A binder for this site on a Sel1 repeat family protein from Acinetobacter has to cover a helical face rich in leucine, isoleucine and aromatic residues while accommodating the polar groups beside it. Each label here, better or worse, reflects how a structure prediction model sees the interface, and neither structures nor outcomes come from experiment.

Target: MDITKIIDLLKNTLLTYFKHKDIHHPLYISEAYLYYQRARYYEFLIIPNHFHTDQNKTLFSDSNERNAMWCFLRSATKGHSSAQFKLGQCYLNGQLGLVSNTLKAKEWLKLAANQGHIEAQSELNKISTPQRLC

Starting three-helix minibinder: SATMTKEQILQELRDLLPEFANSPKNRRMSRAFMRAAEEEFGKVPDGKQLTIKEIAKILKKTKKKARAAN

Folding the sequences together gives this model.
């Protein structure tokens, strides 16, 4: 986990920028953020496809995939905008074991965009203004 | 030692800044910091691995620029 020192540097810079002298890390490390980081951990552990054929994919259904989805969902329902964006992408593209569903994708993307998530707003614009066919 | 590219750092900031954007003022400050970070880290060559010392220097400039924009 060599990059944890860089992440701590980022956190400390933001703490001083927002002037949080007396605030514990847990006050600004919400349950939503902790589930988001846990989801990314499980997602990193998903077994690469080179061990799967099309038949083996269903037999090797990855518990890490299910755990990643669960943690993203918990994070998103607690208000984490990047988790809401991730769920929107997963519903749009049928990822992490989800069946593709554009309506659910839009709902999650709107929640993220309402919190200022730039990529979520960009994705919504693409879905809401389809390209010309001519 | 640990290094990151500018793209990795910017993404980590995008994930962290919402934890601090808990008021209209903090949301404005968060957007200002992100914009400043994109500008300062944008000066870094694509794919260059930045050391923790180099990242700290750029973050100091970023914080100063973001505060000036508020």

Each mutant is built on the baseline, the best design so far, and compared with it. Substituted residues are the binder's, and the partners they touch are the target's.

A2F enlarges an N-terminal loop alanine that lies against target Asp2 and Ile6. It is predicted to stabilize the complex and becomes the baseline. The ring keeps both partners and reaches Ile3, probably covering more nonpolar surface than a methyl group can.

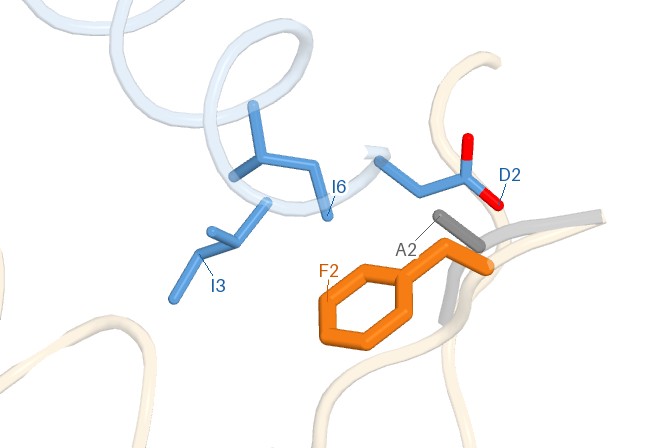
A2F by target Asp2, Ile3 and Ile6, with the old binder laid onto the new pose (old side chain gray, new orange, target blue). Only one of the repeated predictions is pictured each time, with dashes for its possible hydrogen bonds; the discussion ignores those that don't recur across predictions.

S30G + I55T alters a helix 2 serine that grazes target Phe18 and a helix 3 isoleucine touching Ile6 and Leu9. The mutant ranks worse. Thr55 holds only Leu9, and glycine tends to weaken helices, so either substitution could be responsible.

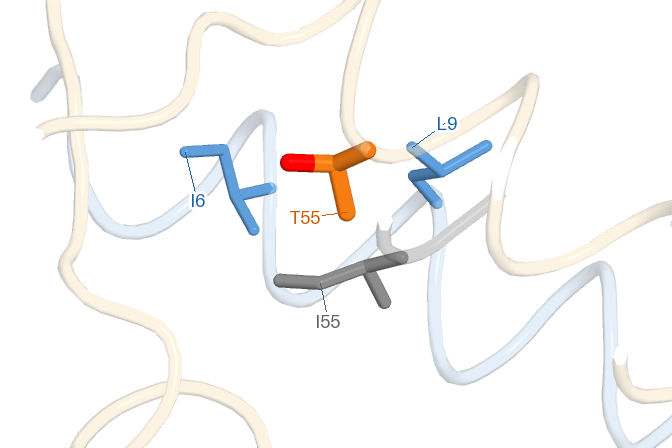
I55T with target Ile6 and Leu9.

In helix 1, L13F + F20Y replaces a leucine on target Leu10 and a phenylalanine nestled among Leu14, Leu15, Phe18 and Leu27. The pair is expected to hurt. Phe13 adds Leu14, while Tyr20 trades Leu15 for Ile29. A hydroxyl may suit this greasy pocket poorly, though its effect is not isolated.

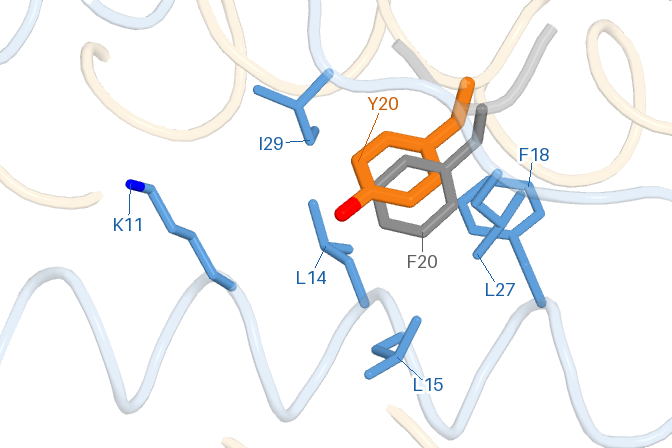
F20Y amid target Leu14, Leu15, Phe18, Leu27 and Ile29.

L13I + L17W + F20L changes the same positions plus a leucine touching target Leu14 and Phe18. It ranks far worse, and the model cannot place the binder reliably. Reshaping so much of helix 1 may spoil the fit, but no single cause can be assigned.

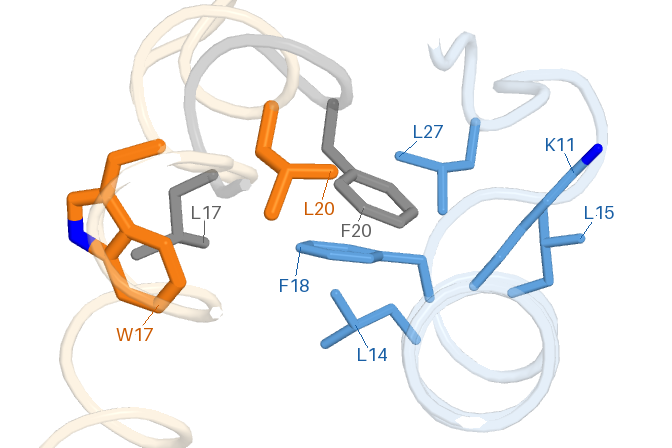
F20L and L17W near target Leu14, Leu15, Phe18 and Leu27.

F20W alone enlarges the ring lying among target Leu14, Leu15, Phe18 and Leu27. This is predicted to destabilize the complex. Tryptophan keeps the same partners, so contacts do not explain the result, although the pocket may fit phenylalanine more closely.

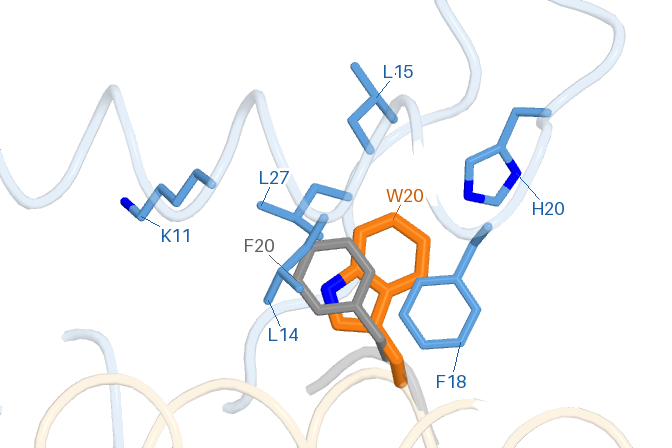
F20W among target Leu14, Leu15, Phe18 and Leu27.

R14M removes a helix 1 arginine that only brushes target Ile118. The mutant ranks worse. Methionine finds no lasting partner, and so small a change in contacts offers no clear explanation.

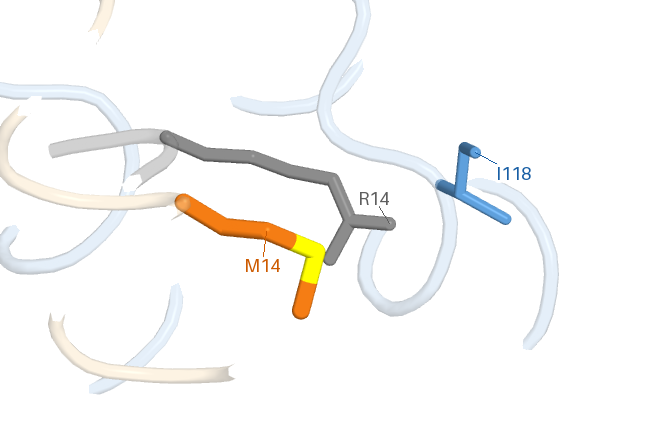
R14M near target Ile118.

D15S shortens a helix 1 aspartate that touches target His80 and hydrogen-bonds to Ser82. It is expected to hurt badly. Serine turns to Tyr36 and Gln37, and binder Glu19 loses its hydrogen bonds to target Ser30, suggesting that the aspartate helps position the whole helix.

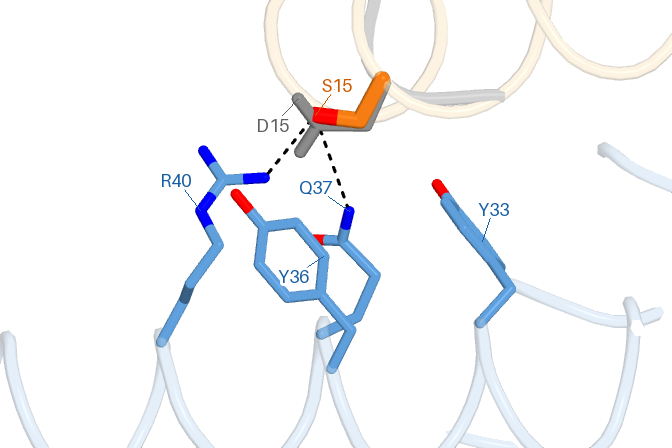
D15S near target Tyr36 and Gln37, with the old binder laid onto the new pose.

M4Y + Q11L replaces a loop methionine on target Ile6 and a helix 1 glutamine that hydrogen-bonds to Ser82 and rests against His117. Together they rank worse. Tyr4 keeps Ile6 and bonds to the Asp2 backbone, but Leu11 merely skims Arg40. Losing the glutamine's polar contact is a plausible cost.

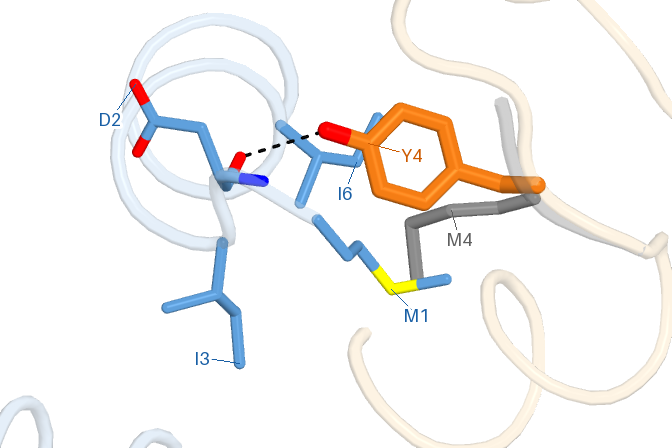
M4Y near target Asp2 and Ile6, with the old binder laid onto the new pose.

L13I + P24D + K63L changes the leucine on target Leu10, a helix 2 proline with no regular partner, and a helix 3 lysine that hydrogen-bonds to Thr16 and lies along Tyr17. The mutant is predicted to stabilize the complex, and all three substitutions enter the baseline. Ile13 keeps Leu10, Asp24 stays uninvolved, and Leu63 retains Tyr17 without the hydrogen bond. Leucine may suit that aromatic surface, but the credit cannot be divided.

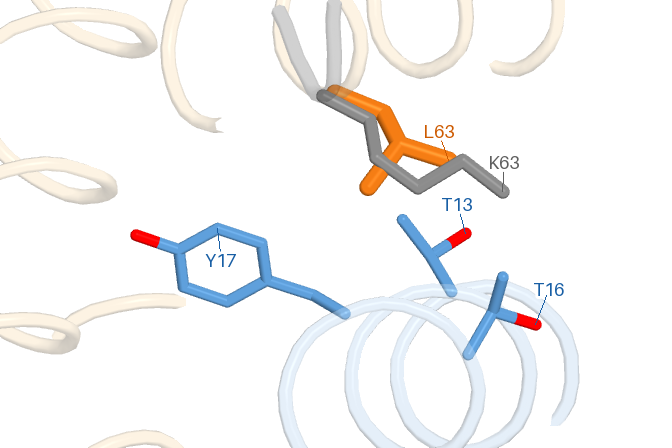
K63L beside target Thr13, Thr16 and Tyr17.

E19Y replaces a helix 1 glutamate that touches target Ile29 and Tyr33 and hydrogen-bonds to both the backbone and side chain of Ser30. It ranks far worse. Tyrosine makes only glancing contact with Leu27, Tyr28 and Tyr33, apparently unable to reproduce the carboxylate's grip on this loop.

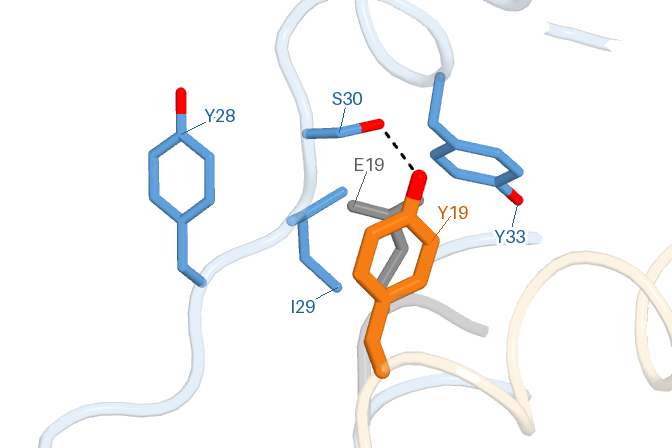
E19Y by target Tyr28, Ile29, Ser30 and Tyr33.

Q11E + F20Y puts a charge on the glutamine that meets target Ser82 and His117, and a hydroxyl on the ring among Leu14, Leu15, Phe18 and Leu27. The pair is predicted to destabilize the complex strongly. Glu11 disengages, while Tyr20 loses Leu15 and Leu27 and picks up Ile23. Both losses may contribute.

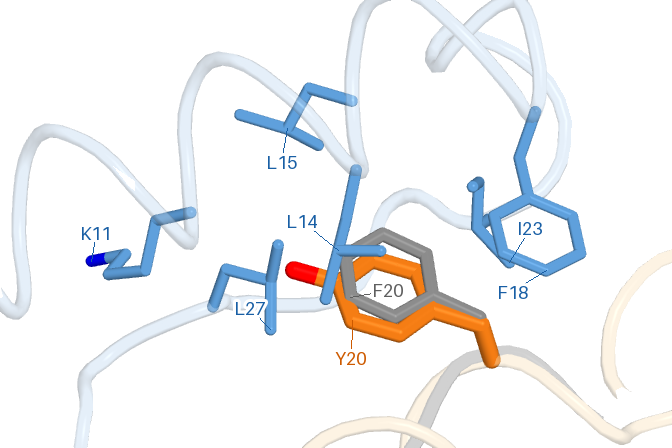
F20Y near target Leu14, Phe18 and Ile23, with the old binder laid onto the new pose.

L17F + N70H swaps the leucine on target Leu14 and Phe18 and the C-terminal asparagine hydrogen-bonded to Tyr17. This mutant is expected to hurt. Phe17 keeps only Leu14 and His70 has no consistent partner, so either poorer fit or the missing bond could matter.

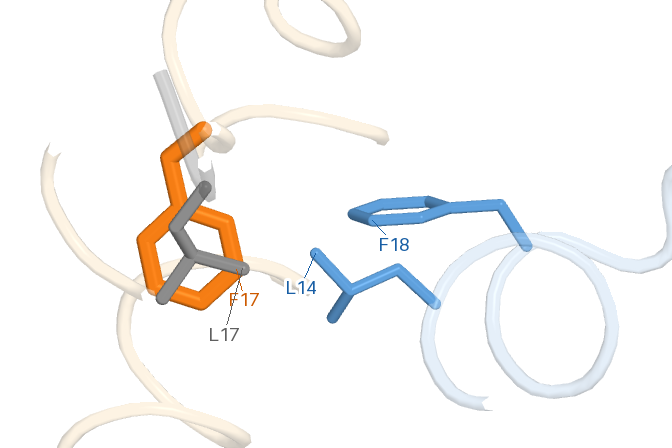
L17F with target Leu14 and Phe18.

In helix 2, N26Q + M29L alters an asparagine on target Phe18 and a methionine that touches Tyr17 and Phe18, its backbone bonded to Tyr17. The mutant ranks better and takes over as the baseline. Those contacts persist, Leu29 adds Lys21, and Gln26 reaches Ile23 and hydrogen-bonds to the Pro26 backbone. Binder Glu19, Phe20 and Asn22 also gain contacts with this target loop. Closer engagement of the loop probably explains the gain, though neither substitution is tested alone.

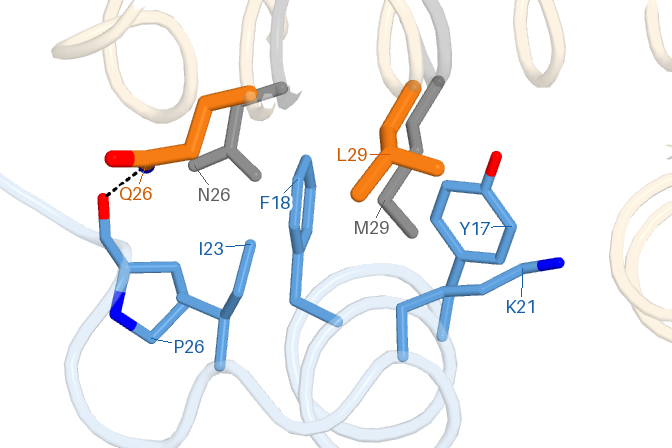
M29L and N26Q with target Tyr17, Phe18, Lys21, Ile23 and Pro26.

F20I + F33V shrinks the pocket phenylalanine, which now also touches target Pro26, and a helix 2 phenylalanine spanning Thr13, Leu14 and Tyr17. The combination is expected to hurt severely. Ile20 loses Pro26 and Leu27, and Val33 keeps only Tyr17. The shorter, branched side chains probably leave gaps.

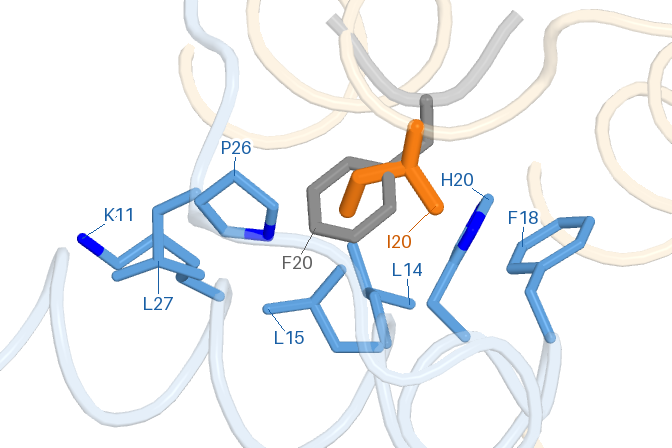
F20I near target Leu14, Leu15, Phe18, Pro26 and Leu27.

D15G + L16F + F20T changes the aspartate at target His80 and Ser82, a helix 1 leucine touching Leu10, Lys11, Leu14 and Tyr33, and the pocket phenylalanine. It ranks far worse. Gly15 bonds through its backbone to Gln37, Phe16 exchanges Tyr33 for Ile7 and Leu34, and Thr20 loses hold of the pocket. Binder Glu12 also loses its salt bridge to target Arg40. Helix 1 seems to slip, with no one substitution clearly to blame.

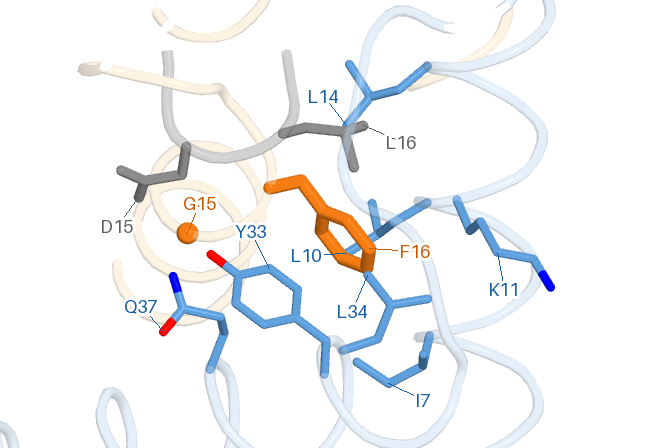
L16F and D15G near target Ile7, Leu10, Leu14, Tyr33, Leu34 and Gln37.

E19Y + A32I replaces the glutamate bonded to target Ser30, and now to the Tyr28 backbone, along with a helix 2 alanine at the edge of Tyr17. A large destabilization of the complex is predicted. Tyr19 touches only Leu34, while Ile32 remains peripheral. Given the earlier result for E19Y alone, the lost glutamate is the likely cause.

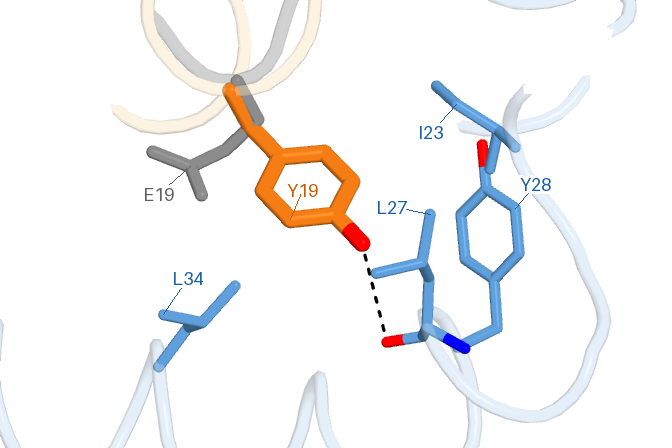
E19Y near target Leu27, Tyr28 and Leu34, with the old binder laid onto the new pose.

The best design carries A2F + L13I + P24D + N26Q + M29L + K63L. It ranks far better than the start, and its interface is predicted with confidence.

Final sequence: SFTMTKEQILQEIRDLLPEFANSDKQRRLSRAFMRAAEEEFGKVPDGKQLTIKEIAKILKKTLKKARAAN

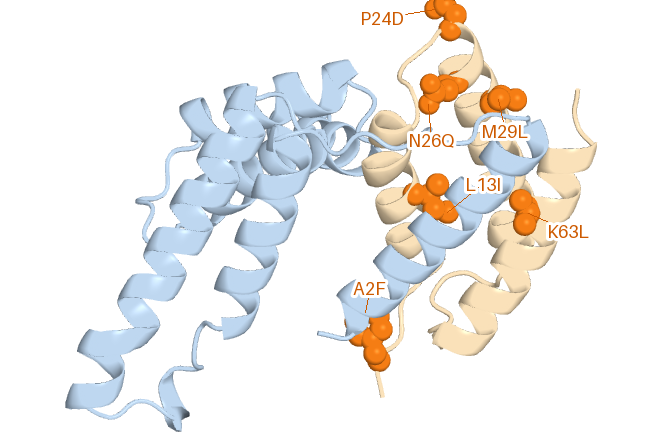
The final complex, target pale blue and binder pale orange, with side chains that differ from the start as orange spheres.

The predictions favor closely fitted hydrophobic side chains along the target's N-terminal helix. Binder position 2 benefits from phenylalanine over target Ile3, and position 20 prefers it in the pocket around Leu14, Leu15, Phe18 and Leu27. Binder Leu16, Leu17, Phe33 and Ile55 are worth keeping, although they change only alongside other substitutions. With the same caveat, the model favors leucines at 29 and 63 against target Tyr17, and glutamine at 26 reaching the target loop.

The polar edge appears to need specific partners: binder Asp15 for target His80 and Ser82, Glu19 for Ser30, and probably Gln11 for Ser82 and His117. Binder Glu12 pairs with target Arg40 but is never varied, and binder Arg14 is preferred to methionine for unclear reasons. On this computed evidence, avoid shortening binder Asp15, putting tyrosine at 19, or making position 20 larger, smaller or more polar.